# Nanobody interface with the methyltransferase RsmG

Target sequence: MLEFDFIEETTIPSLPSGMWEGNLPWPVTPRMEAEFQRFYDCVVQGNRRANLTRILEPMDFWEKHLWDSLRGVMPFLCDEMPLSAKPRVVDIGTGGGFPGIPLAIARPDWSLTLLDSTQKKVRFLQAAITRLQLSQVGAIAGRAETLGG

Starting nanobody (VHH) sequence: QVQLQESGGGLVQAGGSLRLSCAASGRTFSNSAMGWFRQAPGKEREFVAAISAGPIMIYDADSVKGRFAISRDNAKNTVYLQMNSLKPEDTAVYYCAASPGPRLRLKPEYYDYWGQGTQVTVSS

The two are predicted to dock like this:
């Protein structure tokens, strides 16, 4: 039996839709909204075992974990970069996958590494990555020193 | 006095590896984006790789993508460039640079501190 075995669960609320403001560097598509919902479903179920976040109300999750995640990387993006640019991102102390998994959903062409020192959280992330079919994302247990040397 | 000092260059056979280091002194660069540039004889200085400060974002030039990896260790105030699968075309003087801000920068004019450079020579 898997520690994190995500199921279709009809009692999980729907996230808000159509509430994205136009200040993101890319459009939010129906595919992305569906994937954000699946991620939210993983977090709700995983949080029962792993204590990933205290923020589970749909509106609060949307604002604090999805919208803020996408906005939070904008100051670090290079306006000199070609539109085809594919940076690599390391999300240190990702916890339940924030901002890393929202970014991976928004930019499936980017490579992401999720880093957390808590082994149970890393096992959640690995299961979530598999459920969401995010082949460009990896999750590892460790500290920032493990990646930089 | 602020200094960036590269090390780890040298002569290597094609297909080989080198790891360049860039030690900073005189100030901490943990809030600065860092970059590696290179200059071959008779050519202009070209971008190799950059790393942001903050959420770690990395961008590599197409010519080195998949072969080179920039990284940083803020506790040691040091930036690295791991260079694998080296080609004769990678022969150049490699320069470490620091930007005044955390944003990734691809052009040399956005970097205000520069190292002296370290020679990398890849023989065929």
């Amino acid at each position: 039996m898997l520690e994190f075995d995500f199921i279709e669960e009809t009692t999980i609320p729907s996230l808000p839709s159509g509430m994205w403001e136009g200040n993101l560097p890319w459009p939010v598509t129906p595919r992305m909204e569906a994937e954000f919902q699946r991620f939210y479903d993983c977090v709700v179920q995983g949080n029962r075992r792993a204590n990933l976040t205290r923020i589970l109300e749909p509106m609060d999750f949307w604002e604090k974990h999805l919208w803020d995640s996408l906005r939070g990387v904008m100051p670090f993006l290079c306006d000199e970069m070609p539109l085809s640019a594919k940076p690599r991102v390391v999300d240190i102390g990702t916890g339940g996958g924030f901002p890393g998994i929202p970014l991976a959903i928004a930019r499936p062409d980017w490579s992401l590494t999720l880093l957390d020192s808590t082994q149970k959280k890393v096992r959640f992330l690995q299961a979530a990555i598999t459920r969401l079919q995010l082949s460009q994302v990896g999750a590892i247990a460790g500290r920032a020193e493990t990646l930089g040397g | 006095q602020v200094q960036l000092q590269e090390s780890g260059g040298g002569l290597v056979q094609a297909g080989g590896s080198l790891r360049l280091s860039c030690a900073a002194s005189g100030r901490t660069f943990s809030n600065s984006a860092m970059g590696w540039f290179r200059q071959a004889p008779g050519k202009e200085r070209e971008f190799v790789a950059a790393i942001s400060a903050g959420p770690i974002m990395i961008y590599d030039a197409d010519s080195v993508k998949g072969r080179f990896a920039i990284s940083r260790d803020n506790a040691k105030n040091t930036v690295y460039l791991q260079m694998n699968s080296l080609k004769p075309e990678d022969t150049a003087v490699y320069y470490c640079a620091a930007s005044p801000g955390p944003r990734l920068r691809l052009k040399p004019e956005y970097y205000d501190y520069w190292g002296q450079g370290t020679q990398v020579t890849v023989s065929s």

The target is 16S rRNA (guanine(527)-N(7))-methyltransferase RsmG from Geitlerinema sp. P-1104, and the sequence shown may be one domain of it. The site runs from a helical stretch containing Val73 and Phe76, through a loop containing Leu77, Cys78, Glu80, Met81 and Pro87, into a strand from Arg88 to Ile92.

All structures and binding effects described here are computed predictions, not measurements. Below, target residues are labelled as such and all others belong to the binder. Numbering is sequential along each chain and follows no antibody scheme. Each step mutates the working design, meaning the best design so far.

## The binder's CDR2 and CDR3 loops

Step 1 changes Ile56 to Thr in CDR2 and Tyr110 to Met in CDR3. In terms of predicted binding, the pair is neither a gain nor a loss. Neither the starting design nor the variant can be placed reliably on the target, so there are no contacts to compare and little to learn about either position. The starting sequence remains the working design.

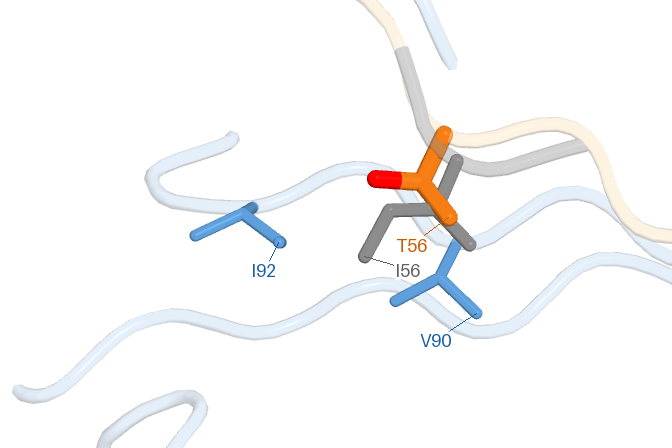
Ile56 to Thr is shown near target Val90 and Ile92, with the old side chain in gray, the new one in orange and target residues in blue. Each close-up shows one of several predicted models, with close polar atoms joined by dashes; the text follows the consensus of the predictions, so the two can differ.

Step 2 combines Pro55 to Ile in CDR2 with Arg103 to Lys in CDR3, and predicted binding moves upward. The binder now takes up a definite position, with Ile55 against target Val73 and Phe76, and Lys103 along target Phe76, Leu77 and Cys78. Isoleucine offers a branched hydrocarbon to this nonpolar patch and lifts proline's restriction on the backbone, while lysine has a flexible stem that can lie on such a surface. Either mutation, or both, could be responsible. Both enter the working design.

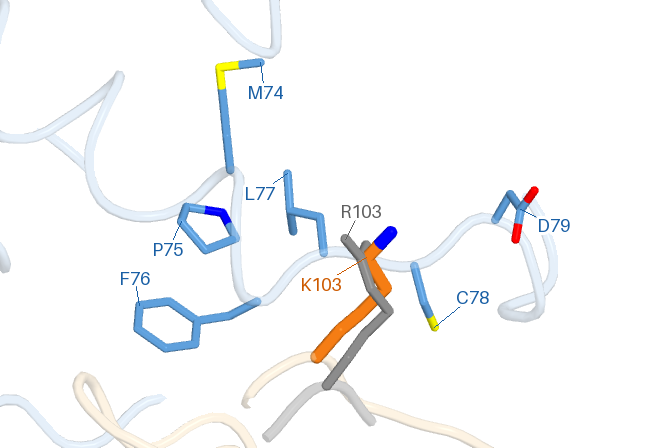
Arg103 to Lys is shown beside the target stretch from Met74 to Asp79.

In step 3, when Ile56 to Glu is introduced, the modelled complex is tighter. Ile56 makes a backbone-to-backbone hydrogen bond with target Val90 and rests against target Val90 and Ile92. Glu56 keeps the hydrogen bond but rests only against target Ile92, and Lys103 moves off target Phe76. These losses do not explain the gain, though it suggests that the position does not need a hydrophobic side chain. Glu56 is carried forward.

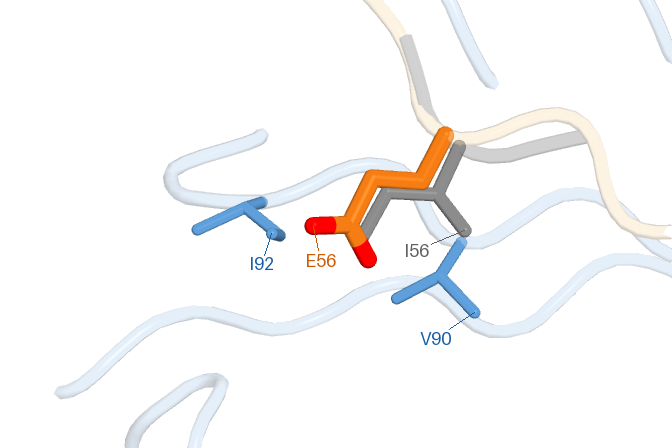
Ile56 to Glu is shown with target Val90 and Ile92.

The Gly54 to Glu variant of step 4 loses predicted affinity. Gly54 only grazes target Phe76, whereas Glu54 lies against it. The added contact may be a poor trade, since it brings a charged group to a nonpolar ring and gives up the backbone freedom that glycine lends a turn. Gly54 stays.

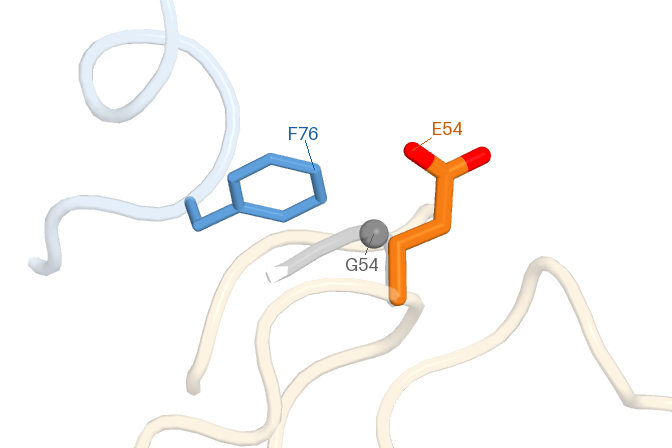
Gly54 to Glu is shown next to target Phe76.

## The target's loop and adjoining strand

In step 5, the Leu106 to Arg variant shows greatly reduced binding in the prediction. Leu106 sits among target Cys78, Glu80 and Met81, with a backbone hydrogen bond to target Glu80. With arginine, the binder no longer has a dependable placement. Although an acidic residue is close by, this spot probably calls for leucine's shape and nonpolar surface more than for a complementary charge. Leu106 is retained.

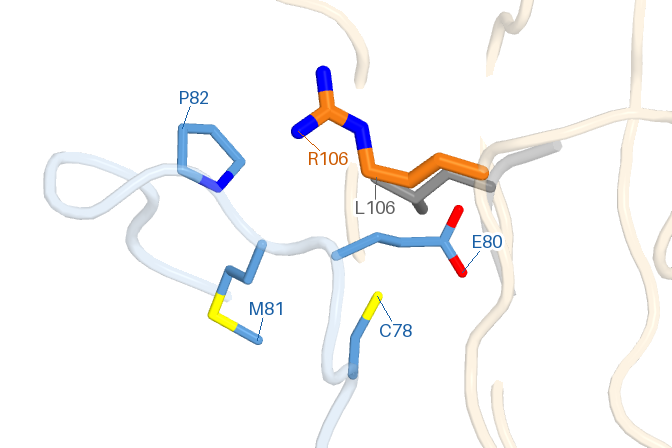
Leu106 to Arg is shown with target Cys78, Glu80, Met81 and Pro82.

Owing to Tyr110 to Ile in step 6, the modelled complex weakens. The tyrosine leans on target Glu80, which the shorter isoleucine hardly reaches. The backbone hydrogen bond between Leu104 and target Phe76 also disappears. A side chain long enough to reach target Glu80 may help hold the rest of CDR3 in place. The working design keeps Tyr110.

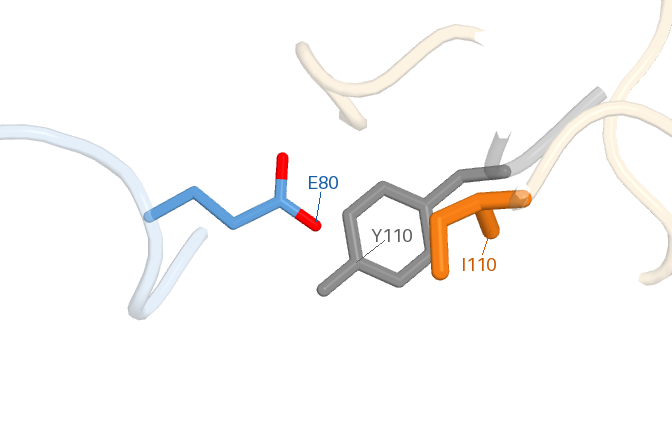
Tyr110 to Ile is shown beside target Glu80.

Step 7 changes Ile58 to Asp, which in terms of predicted binding is a large setback from the working design. Ile58 pairs its backbone with that of target Arg88 and also lies against that residue. Aspartate might seem a natural partner for arginine, yet the variant finds no convincing position on the target. Isoleucine favors an extended backbone and can cover arginine's hydrocarbon stem, and aspartate probably does both jobs poorly. The mutation is dropped.

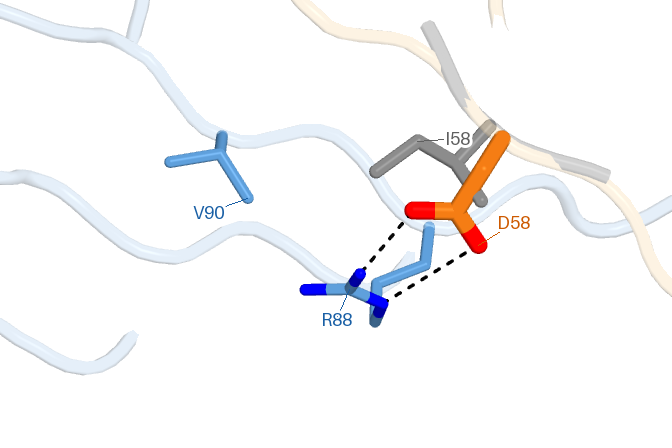
Ile58 to Asp is shown with target Arg88 and Val90.

## Around target Phe76 and Glu80

Step 8 is Ser52 to Val, and the direction of predicted binding is downward. Both residues touch target Phe76, but the surroundings shift. Met57 gains contact with target Val89, while Tyr59 leaves target Met81, Leu104 leaves target Cys78, and Arg105 loses a salt bridge with target Asp79. One reading is that replacing serine's hydroxyl with a wholly nonpolar side chain alters how the loops sit. Valine is not adopted.

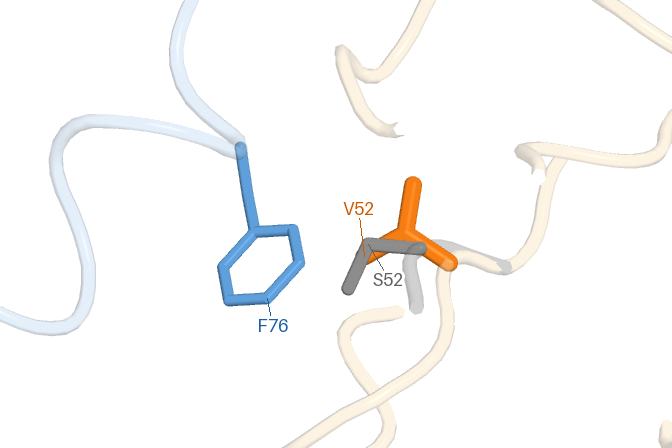
Ser52 to Val is shown next to target Phe76.

When Met57 to Ile is introduced in step 9, the complex is predicted to be tighter. Methionine reaches target Phe76, Leu77, Pro87 and Trp110, while isoleucine keeps only target Phe76 and Pro87. The gain therefore does not come from touching more residues. Isoleucine is less flexible and suits an extended backbone, so it may steady the segment between residues 56 and 58, which both hydrogen-bond to the target strand. Ile57 joins the working design.

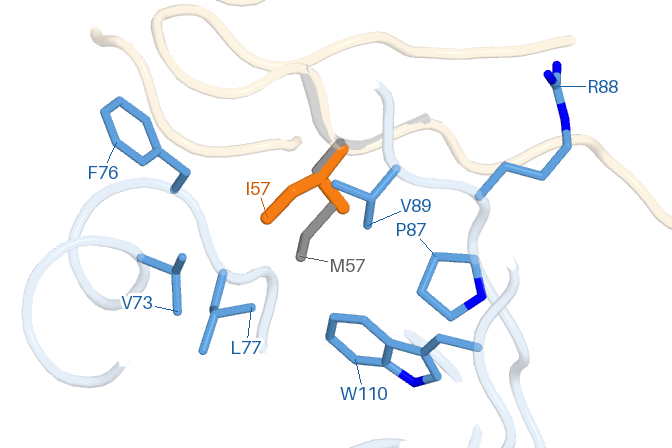
Met57 to Ile is shown among target residues including Phe76, Leu77, Pro87 and Trp110.

The Tyr110 to Arg variant of step 10 roughly keeps its predicted affinity. A salt bridge to target Glu80 replaces the tyrosine's contact with that residue. Elsewhere, Leu104 meets target Met81 and Ile55 parts from target Val73. Unlike isoleucine, both tyrosine and arginine are long and polar at the tip, which may be why either serves here. With no clear gain, Tyr110 stays.

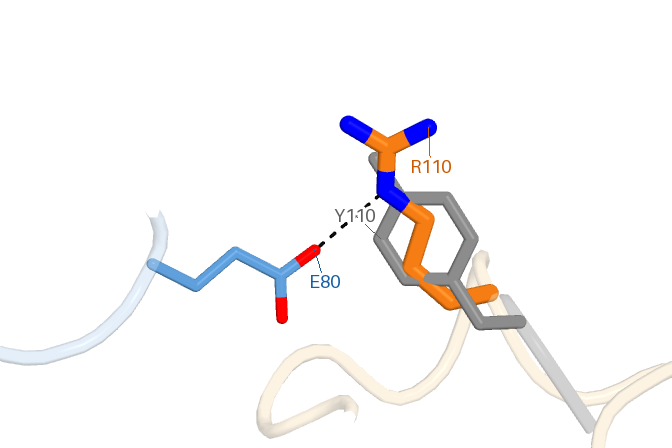
Tyr110 to Arg is shown beside target Glu80.

In step 11, the Ser52 to Thr variant shows improved computed binding. Threonine touches target Phe76 as serine does, while Ile55 loses contact with target Val73 and Leu104 with target Cys78. The contacts alone do not account for the improvement, but the comparison with valine is useful. Threonine has nearly the same shape as valine and retains a hydroxyl, which suggests that branching helps here provided the polar group remains. Thr52 is carried forward.

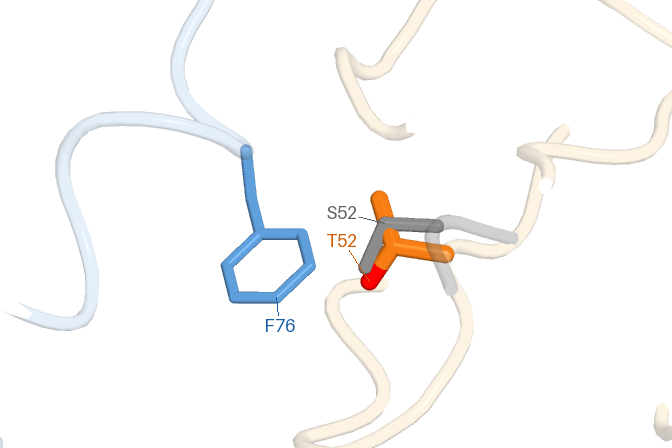
Ser52 to Thr is shown next to target Phe76.

## The backbone contacts and the middle of CDR3

Step 12 pairs Ile58 to Val with Leu106 to Ile. Owing to this combination, the modelled complex weakens sharply. In the working design, Ile58 lies against target Arg88 and Leu106 against target Glu80 and Met81, each with a backbone hydrogen bond. The variant cannot be positioned with any confidence. Both mutations preserve hydrophobic character, so exact size or branching seems to matter at one position at least, though this step cannot say which. Neither is kept.

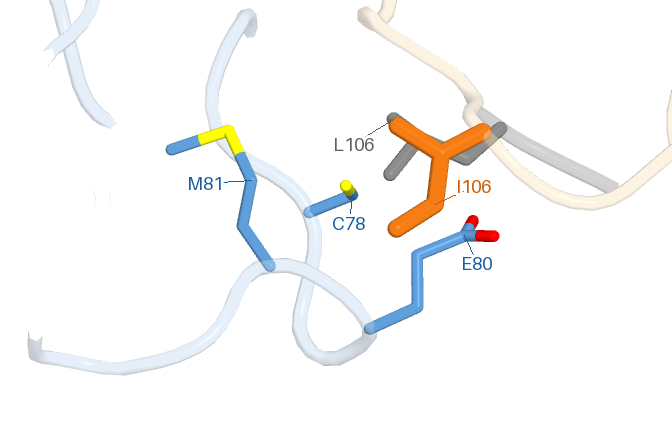
Leu106 to Ile is shown with target Cys78, Glu80 and Met81.

Step 13 makes two mutations, Leu104 to Arg and Arg105 to Lys, and predicted binding moves steeply downward. Leu104 pairs its backbone with target Phe76 and touches target Met81, while Arg105 forms a salt bridge with target Glu80. No reliable arrangement of the complex remains after the change. A charge beside the target's methionine may be unfavorable, or lysine may fail to reproduce arginine's reach and hydrogen bonding, but the effects cannot be separated. The working design is unchanged.

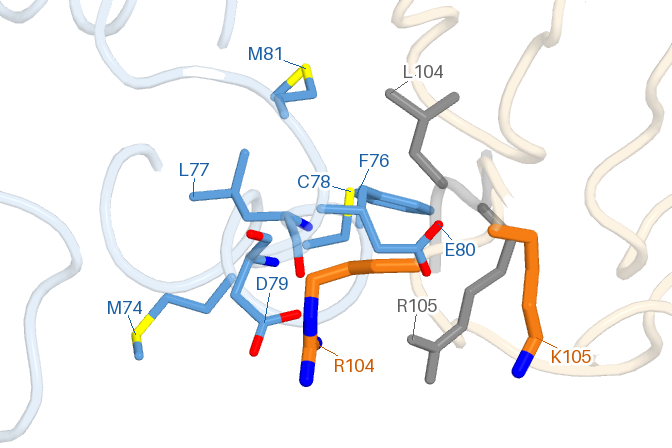
Leu104 to Arg and Arg105 to Lys are shown with the variant overlaid on the earlier design's pose, near target residues including Phe76, Glu80 and Met81.

When Pro102 to Asn is introduced in step 14, the predicted complex is weaker. Asparagine still meets target Phe76 as proline does, but Tyr59 loses its contact with target Pro87. Proline's ring both restrains the loop and presents a nonpolar face to the aromatic side chain, and a more flexible, polar residue probably offers less of each. Pro102 is retained.

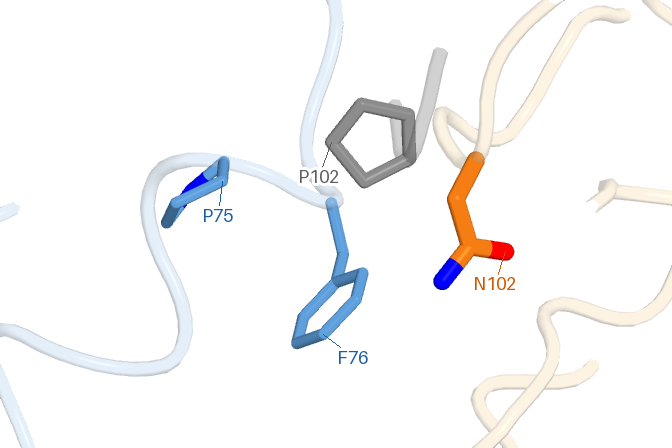
Pro102 to Asn is shown with target Pro75 and Phe76.

The Pro102 to Gly variant of step 15 loses a great deal of predicted affinity. Glycine scarcely reaches target Phe76, and Lys107 no longer rests against target Glu80. New contacts from Ile55 to target Val73 and from Lys103 to target Phe76 do not compensate. Glycine gives up both proline's rigidity and the contact that asparagine preserves, which plausibly explains the larger loss. Pro102 again stays.

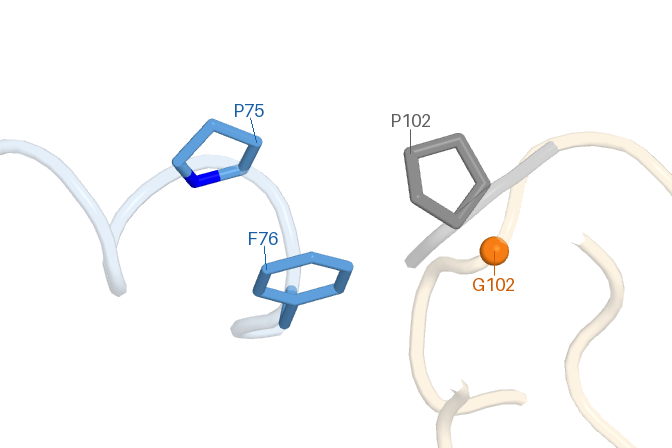
Pro102 to Gly is shown with target Pro75 and Phe76.

## The whole interface

The best design overall has this sequence: QVQLQESGGGLVQAGGSLRLSCAASGRTFSNSAMGWFRQAPGKEREFVAAITAGIEIIYDADSVKGRFAISRDNAKNTVYLQMNSLKPEDTAVYYCAASPGPKLRLKPEYYDYWGQGTQVTVSS

It carries Ser52 to Thr, Pro55 to Ile, Ile56 to Glu, Met57 to Ile and Arg103 to Lys. Its predicted binding is far better than that of the starting design, and the interface is modelled with moderate confidence.

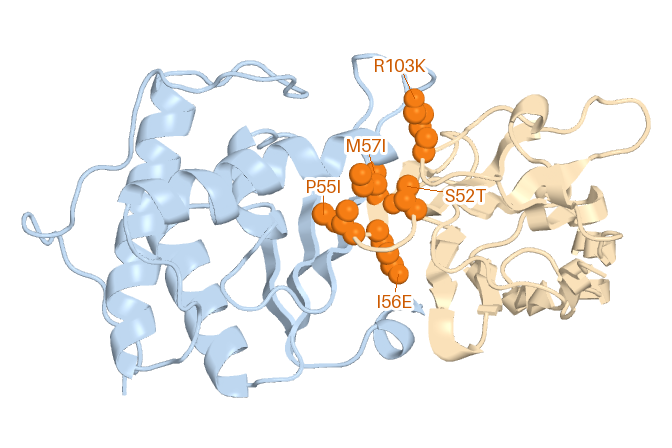
The final complex is shown with the target in pale blue, the binder in pale orange and the side chains that differ from the start as orange spheres.

The predictions favor a binder that surrounds target Phe76 with compact side chains: Thr52, Ile55, Ile57 and Pro102. Position 52 does best with both a branch and a hydroxyl, and position 102 with proline's rigid ring. Lys103 covers neighbouring target Leu77 and Cys78, although its benefit is not separated from that of Ile55.

Along the target strand, the favored design pairs the backbones of Glu56 and Ile58 with target Val90 and Arg88. Position 56 accepts a charged side chain, while position 58 fares best as isoleucine. Tyr59 covers target Met81, Ala85 and Pro87, and framework Asp60 forms a salt bridge with target Arg88. Framework Asp73 lies near the like charge of target Glu145, a possible liability that no step tests.

At the target loop, the predictions favor keeping Leu104 and Leu106 against target Met81, with their backbone hydrogen bonds intact. Target Glu80 is engaged by Arg105, Lys107 and a long, polar-tipped residue at 110, either tyrosine or arginine.

The predictions disfavor an acidic residue at 54 or 58, arginine at 106, valine at 52, isoleucine at 110, and asparagine or glycine at 102. They also disfavor the paired changes at 58 and 106 and at 104 and 105. At this site, neither a nearby opposite charge nor a similar side chain is enough to make a mutation safe.